# Fitting a nanobody to a bacterial DUF433 protein

An arginine sits in a loop of this bacterial DUF433 domain-containing protein, offering a long, positively charged side chain to any partner. The rest of the site mixes loops and helices, with tyrosines, aliphatic side chains and a few polar groups.

The target sequence is: MQNLTRITRNPEVMGGKPCIRGMRVTVGTIVGLMASGHSANDILKAYPYLEEADIYEALAYAAWRAEEIEVLLIRA

The starting nanobody is: QWQLVESGGGLVQAGGSLRLSCTASGFTISDYQVGWYRQTAGNEREWVAFIDDGGDTYYADSVKGRFTISRDNAKNTVYLQMNSLKPEDTAVYYCAAVSIRYGLKEHWGQGTPVTVSS

In silico complex, binder last:
Amino acid sequence: MQNLTRITRNPEVMGGKPCIRGMRVTVGTIVGLMASGHSANDILKAYPYLEEADIYEALAYAAWRAEEIEVLLIRA
Amino acid sequence: QWQLVESGGGLVQAGGSLRLSCTASGFTISDYQVGWYRQTAGNEREWVAFIDDGGDTYYADSVKGRFTISRDNAKNTVYLQMNSLKPEDTAVYYCAAVSIRYGLKEHWGQGTPVTVSS
């Protein structure tokens, strides 16, 4: 898979949801904002400590995760 | 009814300190990420510091080591302690509360001017 160095999963942060660089900003939040029609620039203005690469890594993680969901359910 | 009010701005000599306060009324400040921005004439607002709902802090490179953001939830207030002030820090300082959940809900203050003289 892609080298997603900005995506973190810590059980003590947001219940273990995938987050950006250990911060309380989840991949789901970023993807949800994009799906609601907000641009990457809109998100960066609202969350100025994020970087453009964070948004694209969040999207890349979601794309990878969508391809993998059935495999994970089978293994569990 | 929803308001953020900044205070603590003023004139200070270079090397000095100021403490800005941002007090919320009509909503609970701890439900939001809270940050400070600053703006000089003819320029876009630039972010300065943020504190998230978990208490983690983030700083722009230009202020790291000199500014400290903190929050007192009982007073519904966020502070910006500005030390070792430089003339380049002269600006109108705004606080903003940004939702950490769905949407981009924002509350902005009206700003407090800070002037740093040599």

That arginine is the target's Arg24; numbering runs sequentially along each chain, with no antibody scheme. A script picks substitutions, and each candidate is built on the running best and compared with it. All structures and outcomes here are computed predictions about the interface, and none has been tested by experiment.

## D53N

The binder's Asp53, in CDR2, forms a salt bridge with the target's Arg24. With asparagine in its place, the candidate underperforms the starting design in silico and is dropped. No reliable pose emerges. Asparagine keeps the shape of aspartate but not its charge, which suggests that the charge matters.

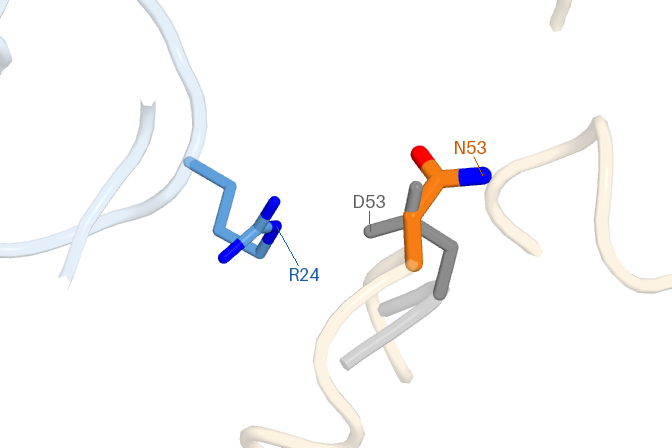
D53N beside the target's Arg24, with the old side chain gray, the new one orange and target residues blue. Each close-up shows one of several predicted models, with close polar atoms joined by dashes; the text goes by what most predictions agree on, which may be fewer bonds.

## F50M

Phe50, also in CDR2, rests against the target's Pro48 and Tyr49. Changing it to methionine makes the modelled interaction stronger, and this becomes the running best. Met50 touches the same residues, while the binder's Tyr37 loses a hydrogen bond to the backbone of the target's Lys45. A flexible chain may fit this loop more comfortably than a rigid ring.

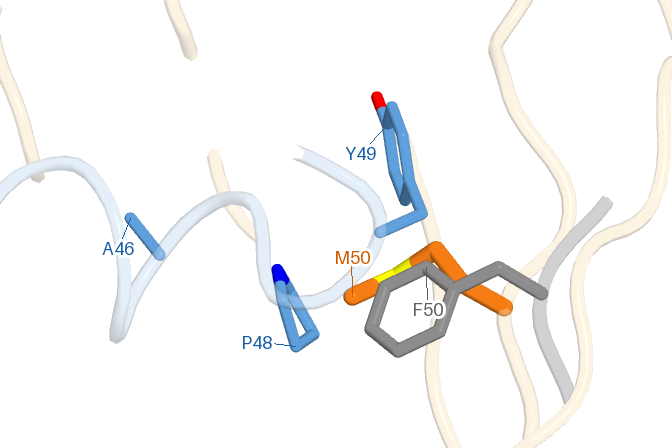
F50M with the target's Ala46, Pro48 and Tyr49.

## Y58L

Leucine replaces Tyr58, a CDR2 residue that lies against the target's Met23 and Tyr49. The candidate underperforms by a wide margin in silico and cannot be placed with confidence. Leucine is hydrophobic too, so the missing ingredient may be the broad, flat ring.

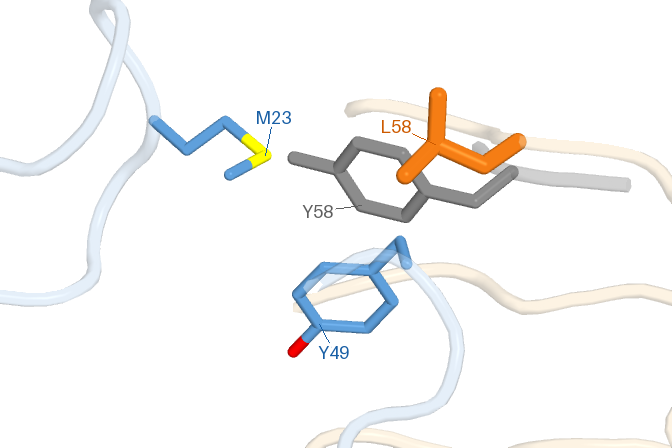
Y58L with the target's Met23 and Tyr49.

## D53S

This candidate trades Asp53, the partner of the target's Arg24, for serine. The modelled interaction gets weaker, so aspartate stays. Ser53 makes no lasting contact with the target, probably because a short, neutral side chain cannot hold the arginine.

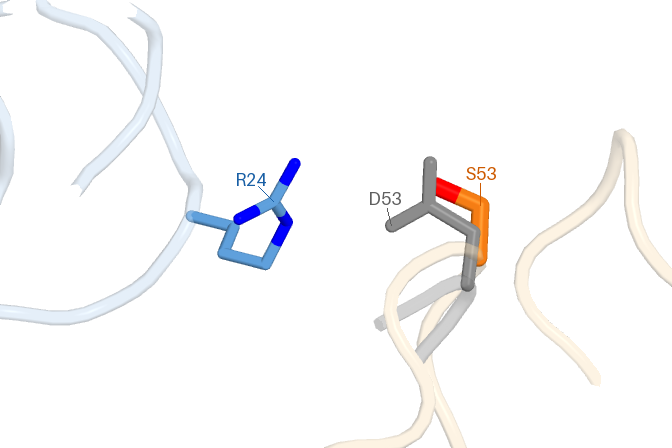
D53S near the target's Arg24.

## Y58F

Phenylalanine removes only the hydroxyl from Tyr58, whose side chain meets the target's Met23 and Tyr49. In silico the result is level with the running best, which keeps its tyrosine. Phe58 makes the same contacts, suggesting that the ring does the work and the hydroxyl is dispensable.

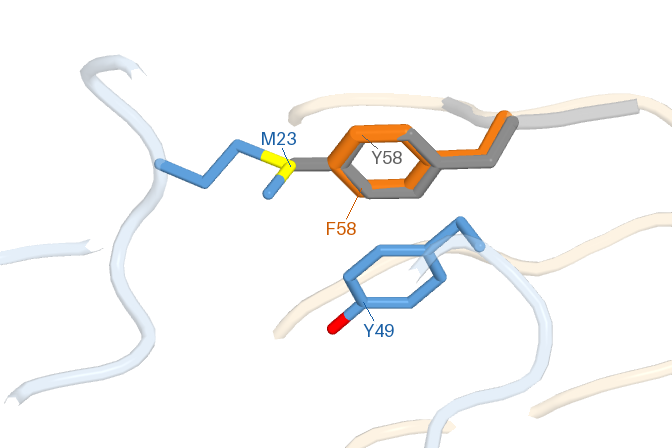
Y58F beside the target's Met23 and Tyr49.

## Q33L

In CDR1, Gln33 leans on the target's Tyr47 and forms hydrogen bonds to its Tyr49 and the backbone of its Ala46. Substituting leucine leaves the modelled interaction essentially unchanged, and the substitution is not kept. The leucine retains only the Tyr47 contact, so those hydrogen bonds may bring little net benefit.

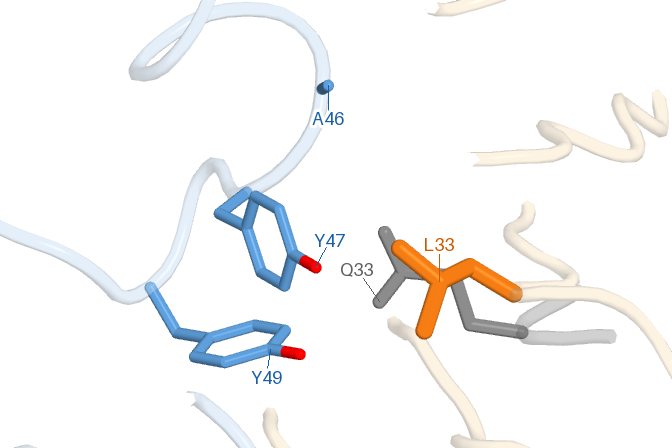
Q33L with the target's Ala46, Tyr47 and Tyr49.

## G54A

Gly54 in CDR2 only grazes the target's Arg24, and alanine adds a methyl group there. This candidate underperforms in silico. Ala54 still hardly meets the arginine, and the binder's Asp53 loses its salt bridge. The loop may depend on a backbone shape that glycine adopts most easily.

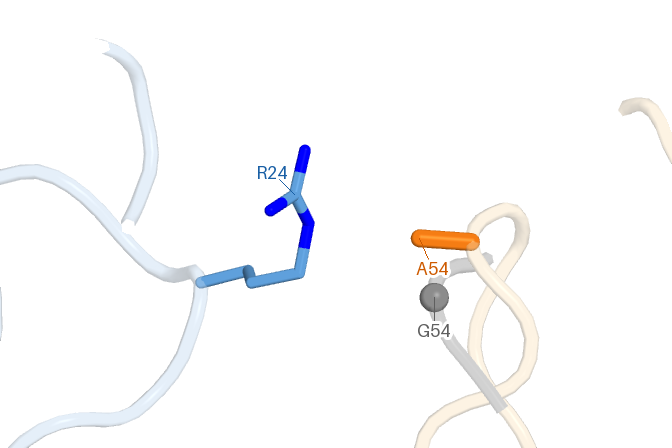
G54A near the target's Arg24.

## D52I, V98K and L104P

Asp52 in CDR2, which brushes the target's Arg24, becomes isoleucine. In CDR3, Val98, which brushes the target's Ala46, becomes lysine, and Leu104, nestled among the target's Leu33, His38, Asp42 and Ala46, becomes proline.

The modelled interaction gets much weaker, with no dependable pose. Proline could distort CDR3 and lysine could bring charge into a nonpolar spot, but the effects cannot be separated.

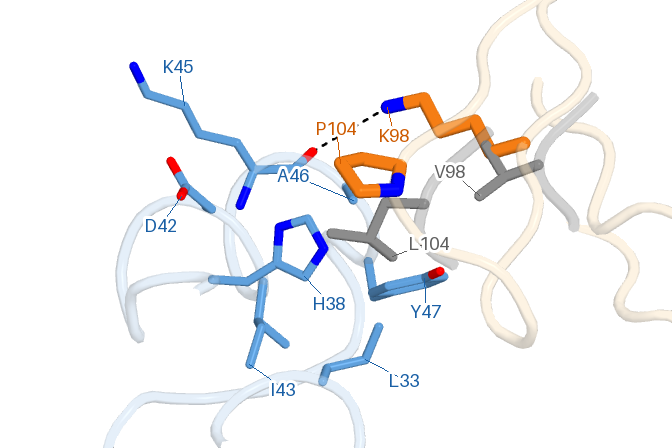
L104P and V98K with target residues including Leu33, His38, Asp42 and Ala46.

## G54P

Proline now takes the place of Gly54, at the fringe of the target's Arg24. The candidate underperforms the running best in silico. Pro54 presses against the arginine and the binder's Ile100 reaches the target's Leu33, but the Asp53 salt bridge disappears. The added packing apparently does not make up for constraining the loop.

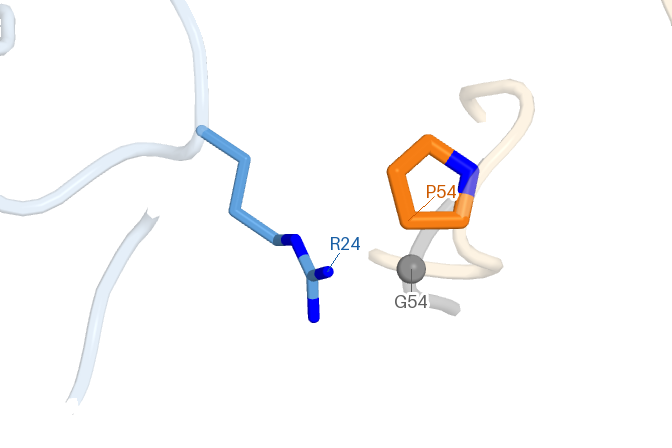
G54P beside the target's Arg24.

## D53Q, G54D and G103L

Glutamine replaces Asp53, which pairs with the target's Arg24, and aspartate replaces Gly54, which skims it. In CDR3, leucine replaces Gly103, which just reaches the target's Leu33. Together they weaken the modelled interaction.

Gln53 has no stable contact, Asp54 takes over the salt bridge, and the backbone of Leu103 hydrogen-bonds to the target's His38. A bridge to Arg24 is evidently no guarantee, though no single substitution can be blamed.

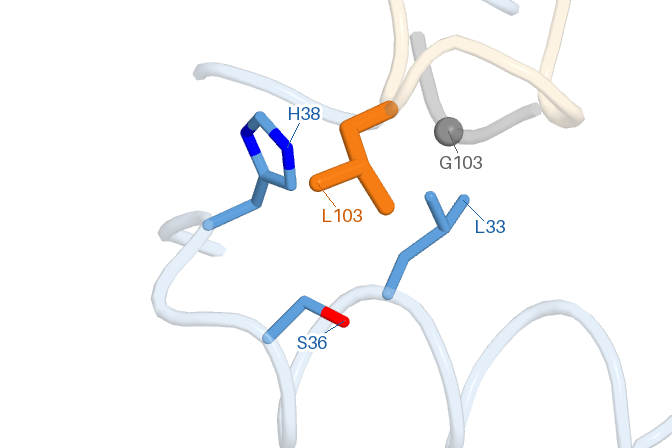
G103L with the target's Leu33, Ser36 and His38.

## L104F

Leu104 fits against the target's Leu33, His38, Asp42 and Ala46. With phenylalanine there, the design underperforms in silico. The ring keeps all those neighbours and adds the target's Ile43, so the contacts alone do not explain the loss. Its shape may suit the patch less well.

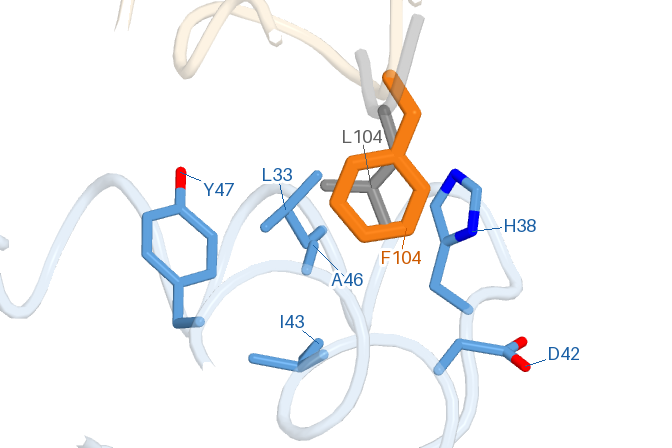
L104F among the target's Leu33, His38, Asp42, Ile43, Ala46 and Tyr47.

## Y58G

Glycine strips away the side chain that Tyr58 lays against the target's Met23 and Tyr49. The modelled interaction becomes far weaker, and no trustworthy pose remains. Losing the ring is the likely cause, perhaps compounded by a looser backbone.

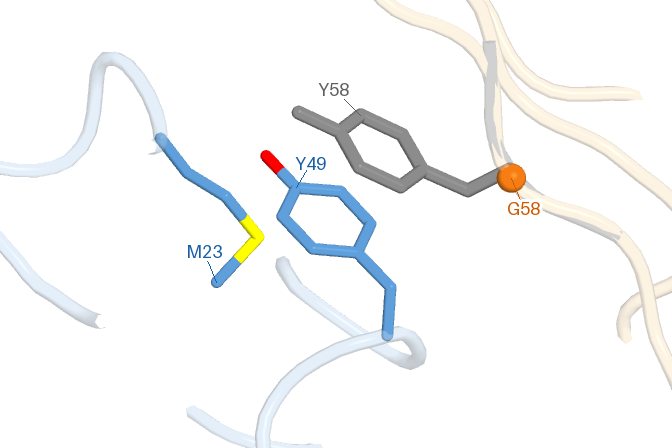
Y58G laid onto the earlier design's pose, with the target's Met23 and Tyr49.

## Y58A

Alanine leaves a methyl group where Tyr58 meets the target's Met23 and Tyr49. This candidate underperforms heavily in silico, and its placement is uncertain. Since alanine lacks glycine's unusual flexibility, the simplest reading of all the variants here is that the position needs an aromatic ring.

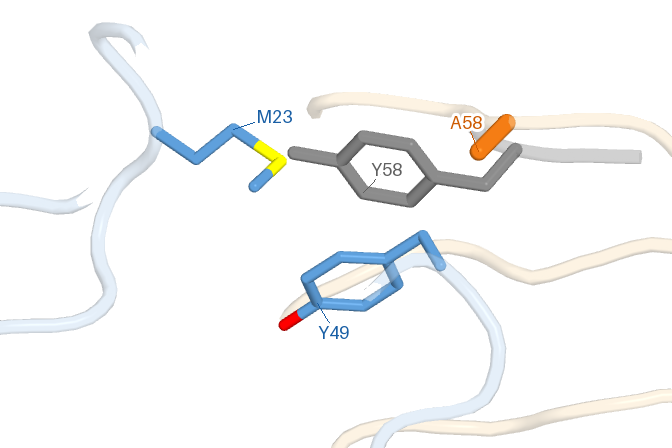
Y58A with the target's Met23 and Tyr49.

## I100M

Ile100 in CDR3 makes only glancing contact with the target's Thr29 and Tyr47. The methionine version outperforms in silico, so the running best now carries F50M and I100M. Met100 lightly touches the target's Arg24, Tyr47 and Tyr49. Such faint contacts do not explain the gain, although a longer, unbranched chain may adapt better to the surface.

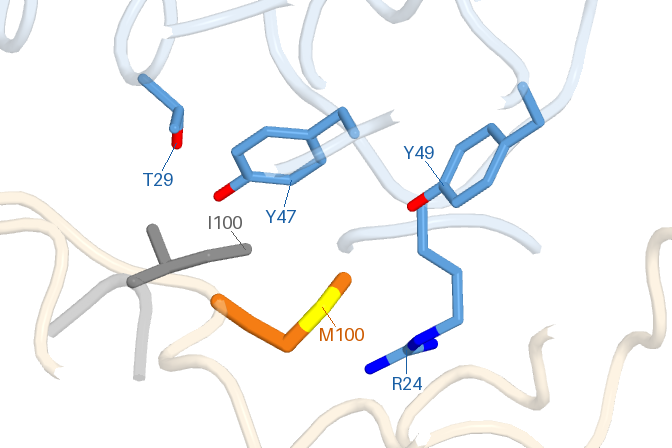
I100M with the target's Arg24, Thr29, Tyr47 and Tyr49.

## G54A alongside Met100

Gly54 still only skims the target's Arg24, and alanine is tried on the updated design. The modelled interaction weakens, and glycine stays. This time Ala54 sits against the arginine, Met100 settles on the target's Tyr47, and the salt bridge survives. A broken bridge therefore cannot be the whole story at position 54, and a backbone preference for glycine fits better.

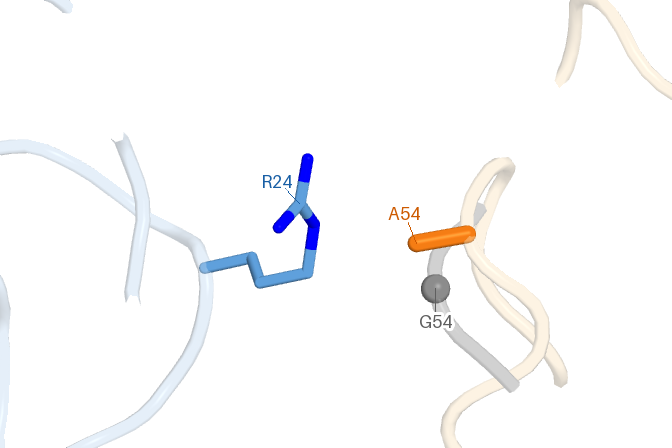
G54A in the Met100 design, beside the target's Arg24.

## Q33I, M50L and L104Y

Isoleucine replaces Gln33, which engages the target's Ala46, Tyr47 and Tyr49. Leucine replaces Met50, which lies on the target's Pro48 and Tyr49, and tyrosine replaces Leu104 among the target's Leu33, His38, Asp42 and Ala46. The candidate underperforms badly in silico.

The pose shifts. Ile33 keeps only Tyr47, Leu50 keeps its neighbours, and Tyr104 keeps only Asp42. The binder's Asp56 takes the Arg24 bridge from Asp53, while Val98 and Met100 gain packing on the target's Ala46 and Leu33, respectively. The bulky tyrosine may force the move, but it is not tested alone.

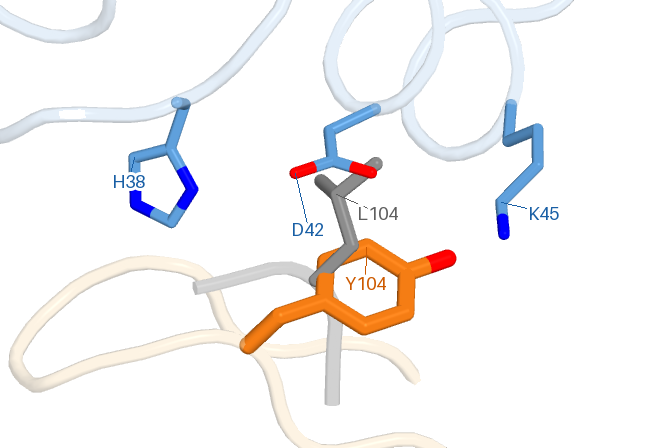
L104Y with the old binder laid onto the new pose, near the target's His38, Asp42 and Lys45.

## L104M

Methionine offers a flexible alternative to Leu104 against the target's Leu33, His38, Asp42 and Ala46. The modelled interaction comes out weaker. Met104 touches the same residues and Met100 gains packing on the target's Tyr47, so the contacts give no clear cause. Taken with the phenylalanine result, this hints that leucine's compact, branched shape matters.

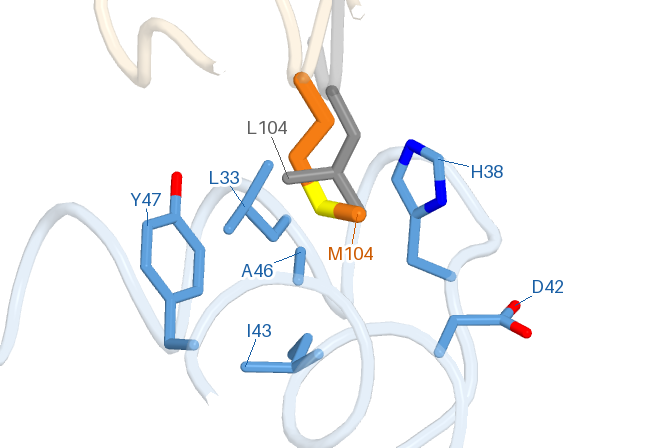
L104M among the target's Leu33, His38, Asp42, Ile43, Ala46 and Tyr47.

## Y32F, Q33D and Y58F

Tyr32 in CDR1, with no consistent target contact, becomes phenylalanine. Gln33, which touches the target's Tyr47 and hydrogen-bonds to its Ala46 backbone and Tyr49, becomes aspartate. Tyr58, against the target's Met23 and Tyr49, becomes phenylalanine. The combination outperforms in silico and takes over as the running best.

Phe32 still has no regular contact and Phe58 keeps its partners, while Asp33 both touches and hydrogen-bonds to Tyr47. The binder's Met50 moves from the target's Pro48 to Tyr47, Val98 also meets Tyr47, and Met100 reaches the target's Val25. Closer packing around Tyr47 plausibly helps. Y58F was neutral earlier, which points toward the CDR1 pair, but neither of those is isolated.

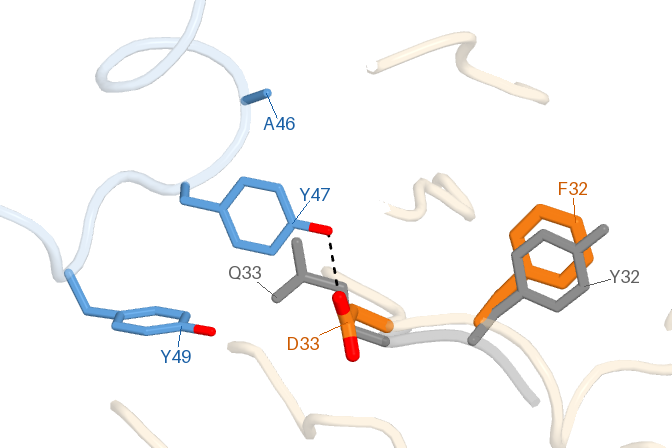
Q33D and Y32F with the target's Ala46, Tyr47 and Tyr49.

## M100A

Met100 now spans the target's Val25, Thr29, Leu33 and Tyr47, and its backbone hydrogen-bonds to Tyr47. Cutting it back to alanine makes the modelled interaction much weaker, so methionine stays. Ala100 touches only Leu33. The binder's Met50 and Val98 also lose the target's Tyr47, and Leu104 loses its Ile43, suggesting that the long side chain helps seat the surrounding interface.

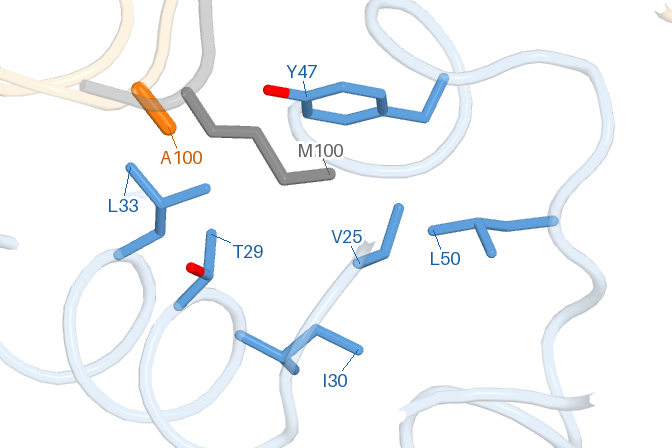
M100A with the target's Val25, Thr29, Ile30, Leu33, Tyr47 and Leu50.

## The design with Y32F, Q33D, F50M, Y58F and I100M

The best design overall is: QWQLVESGGGLVQAGGSLRLSCTASGFTISDFDVGWYRQTAGNEREWVAMIDDGGDTFYADSVKGRFTISRDNAKNTVYLQMNSLKPEDTAVYYCAAVSMRYGLKEHWGQGTPVTVSS

It far outperforms the starting nanobody in silico, and its interface is predicted with confidence.

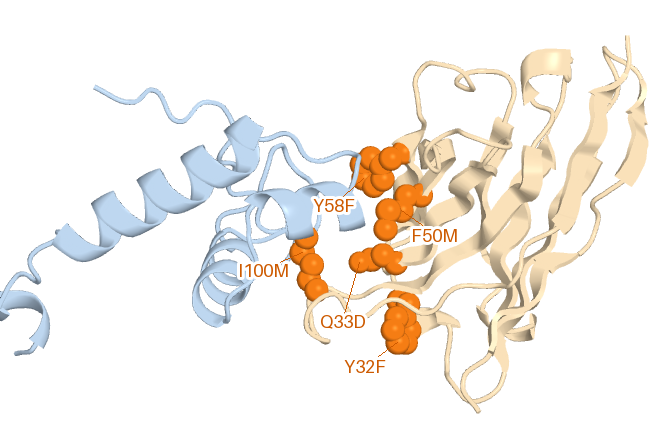
The whole final complex, with the target pale blue, the binder pale orange and the side chains that differ from the start as orange spheres.

## What this target wants from a binder

The predictions favor a binder that surrounds the target's Tyr47. The binder's Asp33 supplies a hydrogen bond, while Met50, Val98, Met100 and Leu104 supply nonpolar packing. Methionine is preferred to phenylalanine at position 50, and to isoleucine or alanine at 100. The framework's Tyr37 and Trp47 cover the target's adjacent Pro48.

At binder position 58, the models favor an aromatic ring, tyrosine or phenylalanine, against the target's Met23 and Tyr49. For the target's Arg24 they favor aspartate at 53, followed by glycine at 54. At 104 they favor leucine for the patch around the target's Leu33, His38 and Ala46.

The changes they disfavor are removing the ring at 58, neutralizing 53, adding a side chain at 54, truncating 100, and exchanging Leu104 for a bulkier or more flexible residue. Extra contacts alone are a poor guide, since several candidates gain them while their modelled interaction gets weaker.